# Nanobody variants against an Actinomadura monooxygenase

The target was the antibiotic biosynthesis monooxygenase from Actinomadura.

Target sequence: MQKINIVRYQARPERADENQRLIEDVMAELGRDDPGGVRYAAFRLDGDTFLHIVVSEDGRDVLPSVPAFQEFQRELGDRLVPGTLSRTPAAQVGAYGFAAAEAAATAG

Starting nanobody, numbered sequentially rather than by an antibody scheme: QLQLVESGGGLVQAGGSMRLSCAASGSIAGYLMGWHRQAPGKQRELVAAIFSSQTFYDDSVKGRFTISRDNTKNTVYLQMNSLKVEDTAVYYCARANSPLSSFEYWGQGTQVTVSS

Computed backbone of the complex, before any changes:
Amino acid sequence: MQKINIVRYQARPERADENQRLIEDVMAELGRDDPGGVRYAAFRLDGDTFLHIVVSEDGRDVLPSVPAFQEFQRELGDRLVPGTLSRTPAAQVGAYGFAAAEAAATAG
Amino acid sequence: QLQLVESGGGLVQAGGSMRLSCAASGSIAGYLMGWHRQAPGKQRELVAAIFSSQTFYDDSVKGRFTISRDNTKNTVYLQMNSLKVEDTAVYYCARANSPLSSFEYWGQGTQVTVSS
């Protein structure tokens, strides 16, 4: 059974660009290694706010084994504005256009 | 090998207070620690969590429950005040590697029963 977590926090302004770069490194490594077992999207909102949607298949926790994720996780607590972290389990009610790997290949 | 052992549960009258403890066999610093509860016939739900200096509470317990931790003792606490019959559940301590990770390490649970 898949598990879906929606995680939201505000990064400190001076650390927000670093936070984004670290997330981009995670996505690049996942794209290269394609380990499976996870679906993951991250968004940067106004006000240096980040939203992560993480879907784990069959309770597997793939991200902690990814070196770029380990770097993202280093000092994550120090990059957050206190009191802004929220974490919500969710059920997927639909998706359209998010897994557009074919569209990305034709754009490149 | 990480072990999480809850204690402090029992029977309490409505309006009363109770403090739960979760002793970890390893470090809790730098991890997301949480208390979940499961009432009969219901799904297990996150009640409170702590990561670094950040805390989270389910709306049903805000203002009544307080999560805290002592990293030198590898122990997490849940102070429960103004208890209600609907707080009756088995309470589980859990650890996740980060706010983005699923909870993977679970205790055996401690029963909390609130009588009217």

Every structure and every effect on binding described here was computed, not measured.

Variant 1. Glu104Asn changed a binder CDR3 residue that only grazed the target's Gly59 and Asp61. Predicted affinity was essentially unchanged, and the starting design remained the running best. Asn104 just brushed Asp61, while binder Phe56 gained contact with target Ser86. Position 104 seemed peripheral in this setting.

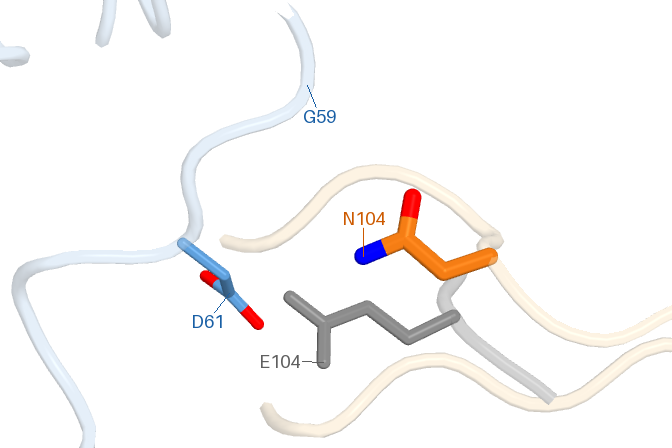
Glu104Asn, with the old side chain in gray, the new one in orange, and target Gly59 and Asp61 in blue. Dashes in these pictures mark polar contacts in a single prediction; some don't hold up in repeat predictions, and the text doesn't count them.

Variant 2. Pro99Leu replaced a CDR3 proline that rested against target Leu85 and formed a backbone hydrogen bond to target Arg87. Predicted affinity rose sharply, making this the running best. Leu99 kept those contacts, reached the target's Val7 and Leu76, and added a backbone hydrogen bond to its Gln73. Binder Leu100 also gained contact with target Tyr40 and Leu63. Leucine probably filled a hydrophobic space beyond proline's reach, and its backbone, unlike proline's, can donate a hydrogen bond.

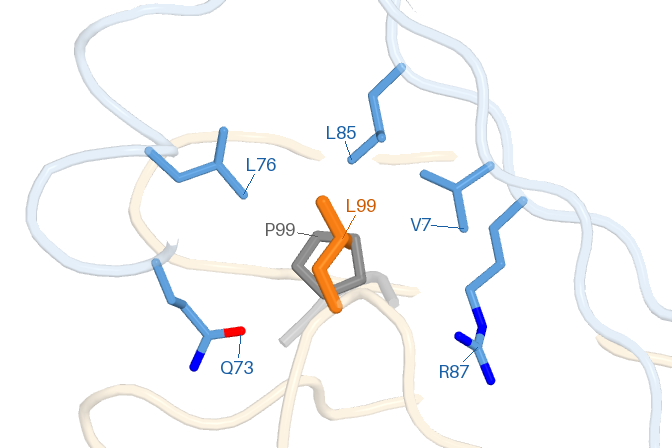
Pro99Leu among target Val7, Gln73, Leu76, Leu85 and Arg87.

Variant 3. Gln54Ile altered a CDR2 residue that lay against target Leu80 and hydrogen-bonded to the backbone of target Gly77. Predicted affinity fell, so glutamine stayed. Ile54 touched the target's Gly77, Leu80 and Leu85, but the added nonpolar contact apparently did not repay the lost hydrogen bond.

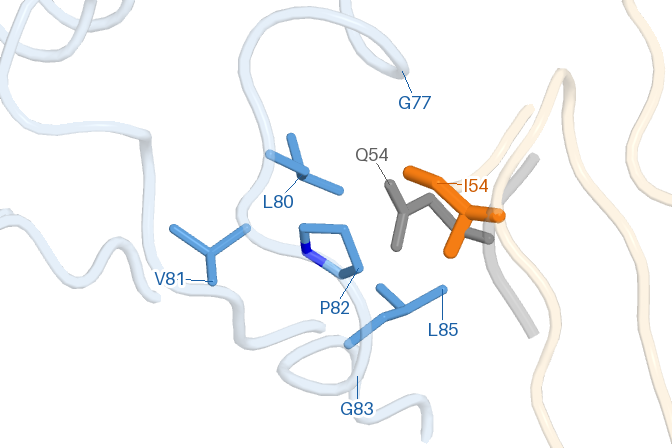
Gln54Ile beside target Gly77, Leu80 and Leu85.

Variant 4. Glu104Asn was next made in the Leu99 background, where Glu104 formed a salt bridge with target Lys3. The substitution was predicted to stabilize the complex and joined the running best. Asn104 gave up the salt bridge and only skimmed target Asp61, so the contacts did not explain the gain. As comparison with variant 1 showed, one substitution can fare differently in different backgrounds.

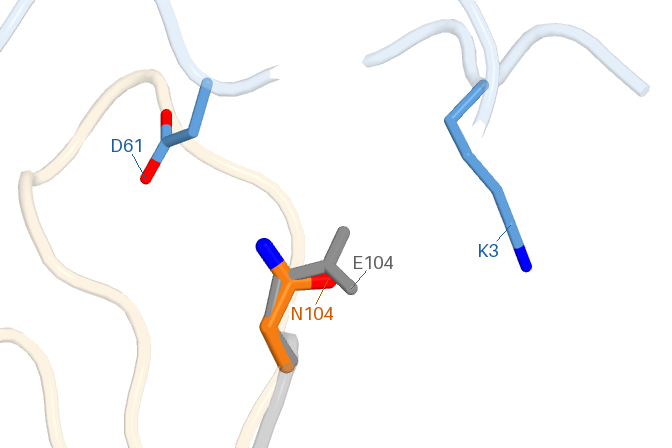
Glu104Asn with target Lys3 and Asp61.

Variant 5. Ser52Arg, Phe56Leu and Ser101Gly came together. In CDR2, Ser52 had grazed target Gly77 and Phe56 had leaned on target Ser86. In CDR3, Ser101 had hydrogen-bonded to target Asp61 and, through its backbone, to target Arg87. Predicted affinity held about level, and none was kept. Arg52 made only glancing contact, Leu56 added target Leu85, and Gly101 retained just the backbone bond. Gains and losses may have cancelled.

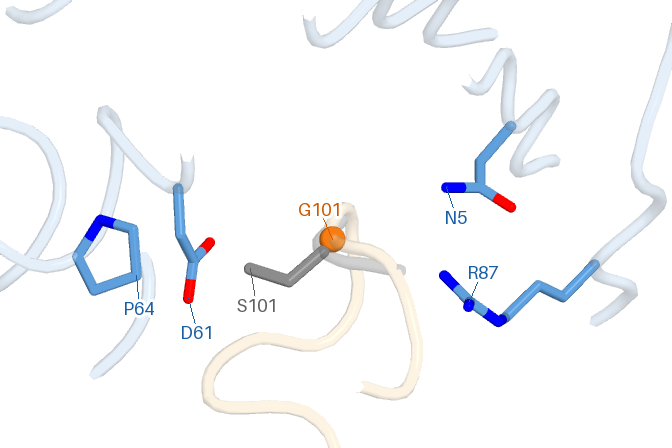
Ser101Gly near target Asn5, Asp61, Pro64 and Arg87.

Variant 6. Phe51Trp enlarged a CDR2 ring that sat against Gln73 and Leu76 on a target helix. Predicted affinity decreased steeply, and phenylalanine was retained. Trp51 touched target Leu76 and Gly77, but binder Gln54 lost its hold on Gly77, hydrogen bond included, and binder Leu99 lost Leu76. The larger ring probably displaced its neighbours, a cost that their new contacts with target Leu85, through binder Gln54 and Phe56, did not offset.

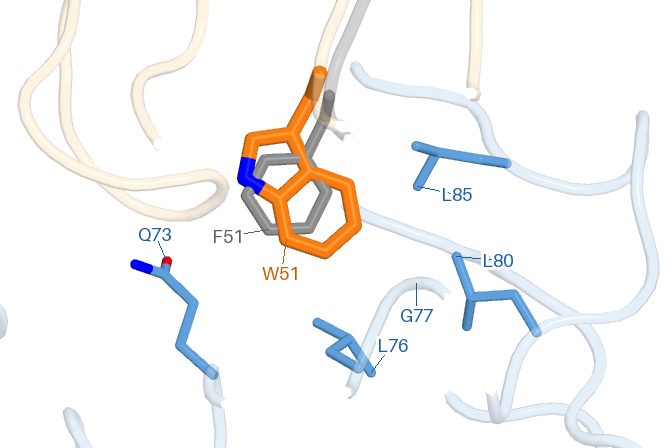
Phe51Trp with target Gln73, Leu76, Gly77 and Leu85.

Variant 7. Ser101Asp put a carboxylate where the binder's serine had hydrogen-bonded to target Asp61. This was predicted to destabilize the complex and was dropped. Asp101 kept the backbone bond to target Arg87 and touched target Pro64, but lay close to Asp61, making repulsion between like charges the likely cause.

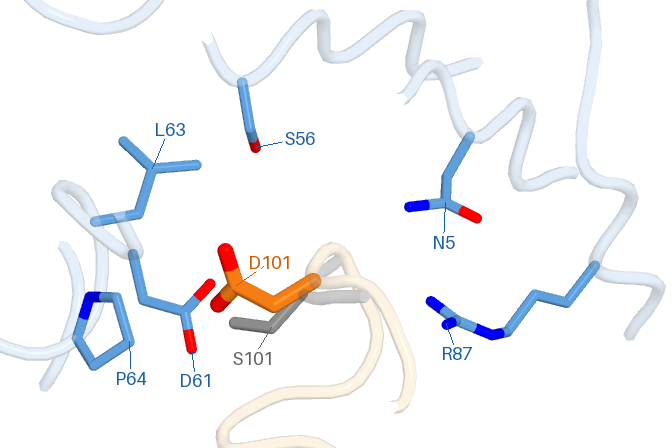
Ser101Asp beside target Asp61, Pro64 and Arg87.

Variant 8. Gln54Ile was repeated with Asn104 in place, replacing a glutamine that touched target Gly77 and Leu80 and bonded to the Gly77 backbone. Predicted affinity fell sharply, leaving the running best unchanged. Ile54 contacted the target's Leu76, Gly77, Leu80 and Leu85, again suggesting that wider packing could not replace the hydrogen bond.

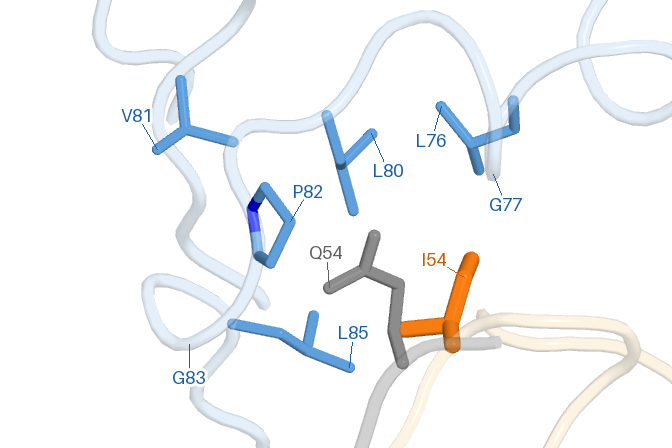
Gln54Ile among target Leu76, Gly77, Leu80 and Leu85.

Variant 9. Gln54Asp placed a shorter, acidic side chain at the same contact with target Gly77 and Leu80. Predicted affinity decreased, and the variant was set aside. Asp54 instead touched target Pro82 and Leu85 and bonded to the target backbone at Gly83 and Leu85. Binder Phe51 and Leu99 lost their contacts with target Gln73, so engaging the target's loop may have drawn the binder away from the helix.

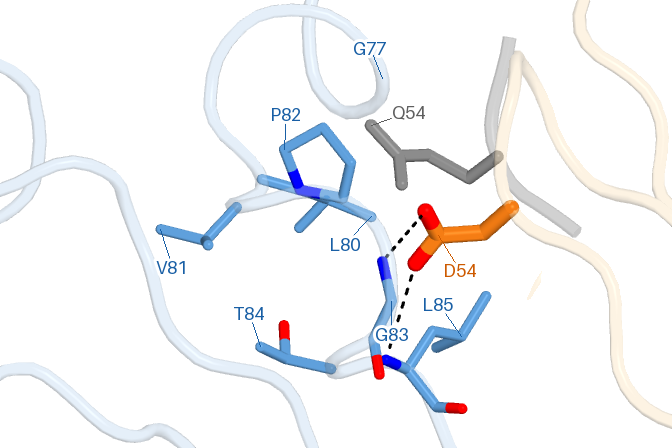
Gln54Asp with target Gly77, Leu80, Pro82, Gly83 and Leu85.

Variant 10. Leu99Ile moved the branch point of a side chain that touched target Val7, Leu76 and Leu85. Predicted affinity fell, so leucine stayed. Ile99 preserved the backbone hydrogen bonds but packed only against Leu85. Branching next to the backbone probably left it, like proline, short of the rest of the hydrophobic patch.

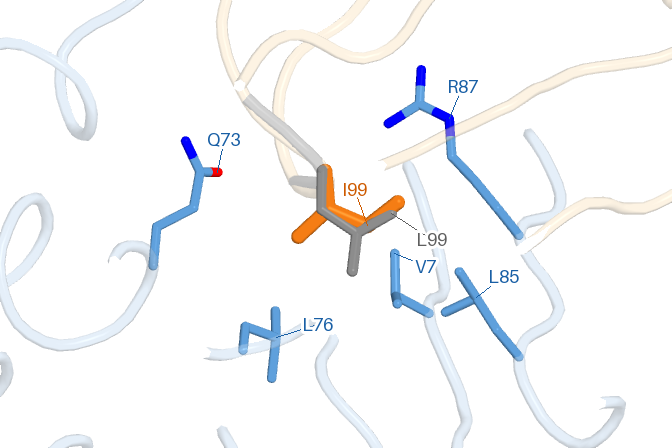
Leu99Ile among target Val7, Leu76 and Leu85.

Variant 11. Gln54Tyr put an aromatic ring where glutamine met target Gly77 and Leu80. It was predicted to destabilize the complex strongly and was not kept. Tyr54 lay along the target's loop, touching Pro82, Gly83 and Leu85 and bonding to the backbone from Gly83 to Leu85. As with aspartate, these bonds seemed a poor exchange for the one to Gly77.

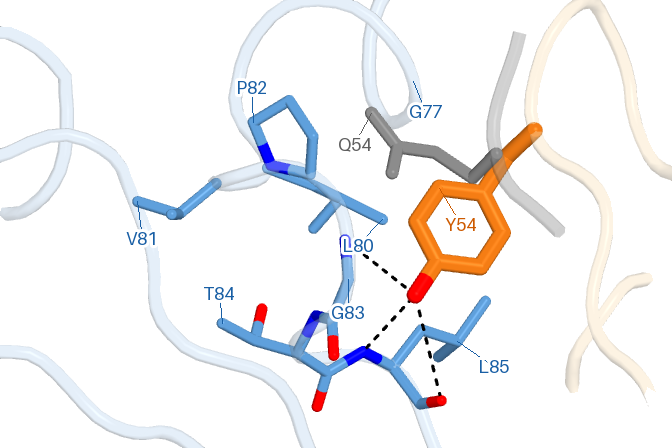
Gln54Tyr with target Gly77, Pro82, Gly83, Thr84 and Leu85.

Variant 12. Phe51Pro, Leu99Ile and Leu100Val were combined. Phe51 had touched target Gln73 and Leu76, Leu99 had covered its hydrophobic patch, and Leu100 had nestled among target Val7, Tyr40, His52, Val54, Leu63 and Phe69. Predicted affinity fell steeply, and the running best stood. The complex could not be modelled reliably, so no new contacts could be read. Loss of hydrophobic packing was plausible, although only Leu99Ile had been tested alone.

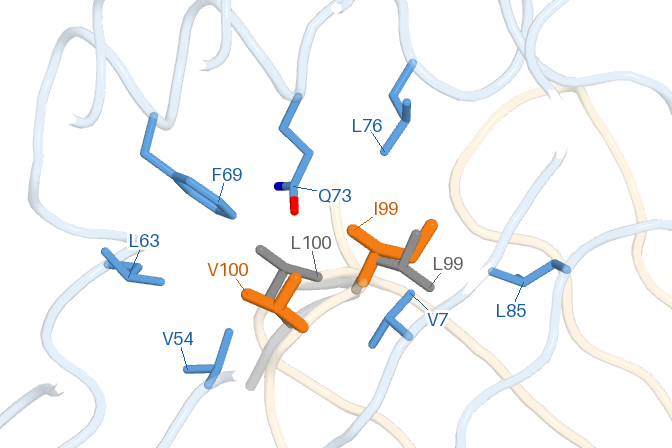
Leu100Val and Leu99Ile with target Val7, Val54, Phe69, Leu76 and Leu85.

Variant 13. Ser101Tyr replaced the binder's small hydrogen-bond partner for target Asp61 with a large ring. A large decrease in predicted affinity followed, and serine was retained. Tyr101 touched target Val54, Asp61, Leu63 and Pro64 and bonded to the Leu63 backbone. However, the Asp61 bond disappeared and binder Phe51, Gln54 and Phe56 each lost packing, suggesting that the bulk shifted CDR2.

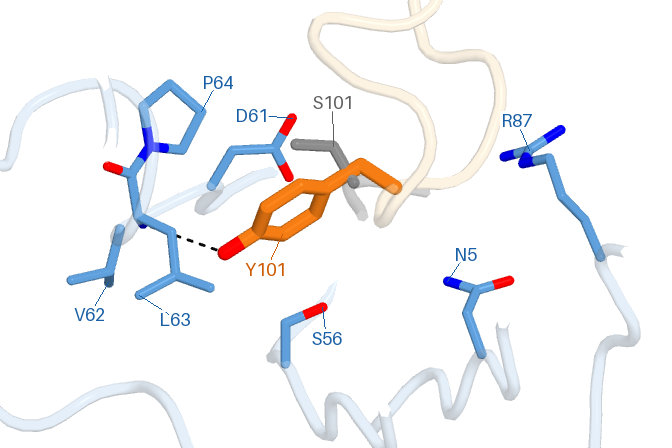
Ser101Tyr near target Asp61, Leu63, Pro64 and Arg87.

Variant 14. Leu32Asp introduced a negative charge in CDR1, where leucine rested against target Arg87. Predicted affinity decreased, and the substitution was discarded. Asp32 still touched Arg87 and even formed a salt bridge with it, so the contacts alone did not explain the loss. Stripping water from the carboxylate may have cost more than the ion pair returned.

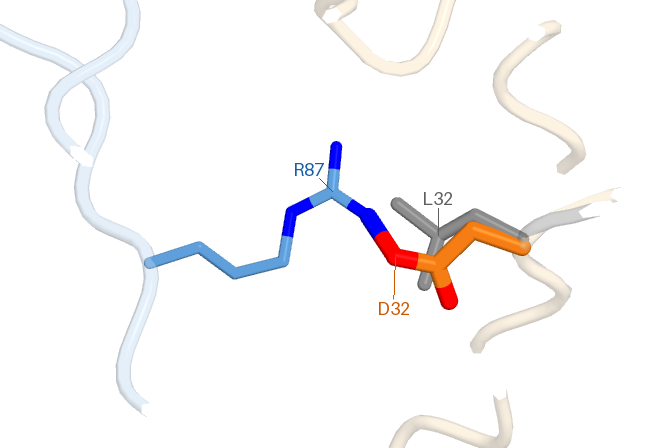
Leu32Asp beside target Arg87.

Variant 15. Gly30Glu, Asn97Trp and Leu100Ile were made together. Gly30 in CDR1 had skimmed target Gln73, Asn97 in CDR3 had bonded to target Asp61 and touched target Pro64, and Leu100 had occupied its largely hydrophobic pocket. The set was predicted to destabilize the complex greatly and was dropped. Glu30 stayed marginal, Trp97 lost the Asp61 bond but reached target Phe69 and Gln73, and Ile100 kept leucine's partners. Binder Leu99 lost its bond to Gln73. The loss could not be assigned to any single substitution.

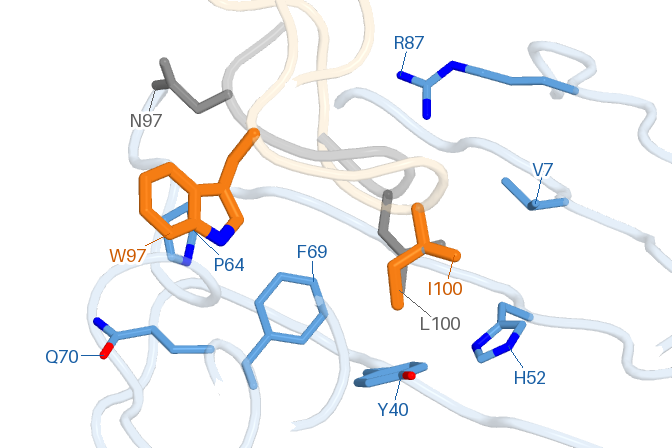
Leu100Ile and Asn97Trp with target Val7, Tyr40, His52, Pro64 and Phe69.

Variant 16. Asn97Ile removed the binder amide that bonded to target Asp61 and lay against target Pro64. Predicted affinity fell sharply, and the running best was unchanged. Ile97 kept only the Pro64 contact, and binder Leu99 lost its backbone bond to target Gln73. The likely problem was giving up hydrogen bonds with no new packing in return.

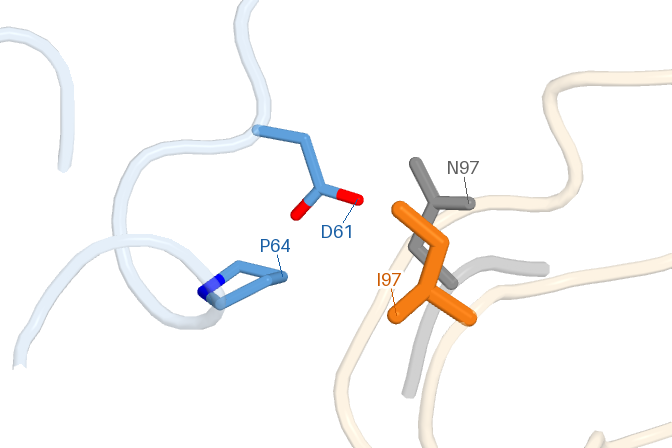
Asn97Ile beside target Asp61 and Pro64.

Variant 17. Gln54His, Phe56Met and Asn97Trp were combined. Gln54 had engaged target Gly77 and Leu80, Phe56 target Ser86, and Asn97 target Asp61 and Pro64. Predicted affinity increased, and this became the running best. His54 preserved the Gly77 hydrogen bond while adding target Pro82 and Leu85. Met56 lay along target Leu85, Ser86 and Arg87, and Trp97 spread over target Pro64, Phe69, Gln70 and Gln73. Binder Gly30 gained a backbone bond to Gln73 as binder Leu99 lost its own. The broader packing probably outweighed the lost Asp61 bond and reduced contact with target Val7 and Leu63, though no substitution could be credited alone.

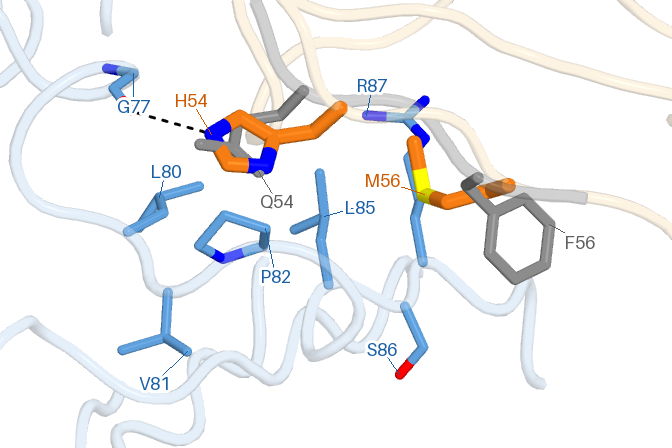
Gln54His and Phe56Met with target Gly77, Leu80, Pro82, Leu85, Ser86 and Arg87.

Variant 18. Phe51Glu, His54Asp and Ser101Ala changed the binder's ring against target Gln73 and Leu76 and its hydrogen-bond partners for target Gly77 and Asp61. Predicted affinity decreased greatly, and none was kept. No dependable model of the complex emerged. Placing acids against a largely nonpolar surface may have contributed, but the effects could not be separated.

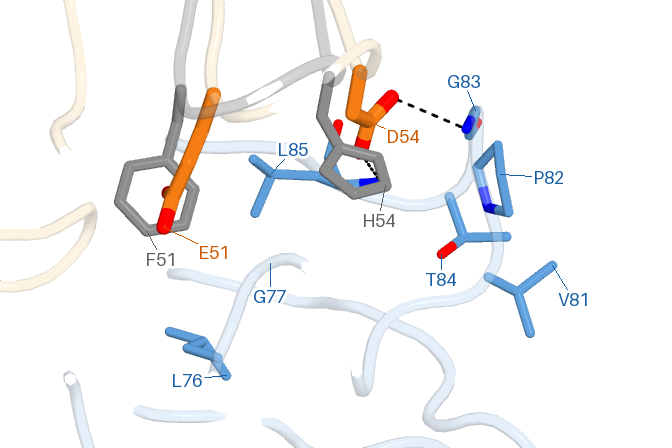
His54Asp and Phe51Glu with target Leu76, Gly77, Pro82 and Leu85.

The best design overall was variant 17, which carried Gln54His, Phe56Met, Asn97Trp, Pro99Leu and Glu104Asn. Its predicted affinity was far above that of the start, and its interface was modelled with confidence.

Final sequence: QLQLVESGGGLVQAGGSMRLSCAASGSIAGYLMGWHRQAPGKQRELVAAIFSSHTMYDDSVKGRFTISRDNTKNTVYLQMNSLKVEDTAVYYCARAWSLLSSFNYWGQGTQVTVSS

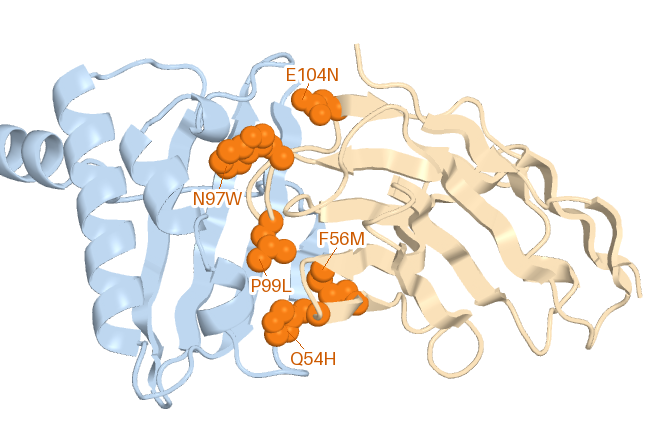
The final complex, with the target in pale blue, the binder in pale orange, and side chains that differ from the start as orange spheres.

Against this target, the predictions favored a hydrophobic CDR3 secured by backbone hydrogen bonds to target Arg87. Leucine suited binder position 99 better than proline or isoleucine, reaching target Leu76 as well as Leu85. Binder Leu100 sat among target Val7, Tyr40, His52, Val54 and Phe69, although it was never varied alone. Binder position 101 favored a small, uncharged residue beside target Asp61.

In CDR2, the predictions favored phenylalanine over tryptophan at 51, and a side chain at 54 able to donate a hydrogen bond to the backbone of target Gly77, as glutamine and histidine did. The binder's His54, Met56 and Trp97 were supported only as a set, and its Asn104 only once Leu99 was present. The predictions disfavored aspartate at binder positions 32, 54 and 101, isoleucine at 54, 97 and 99, and tyrosine at 54 and 101, even where these made new contacts.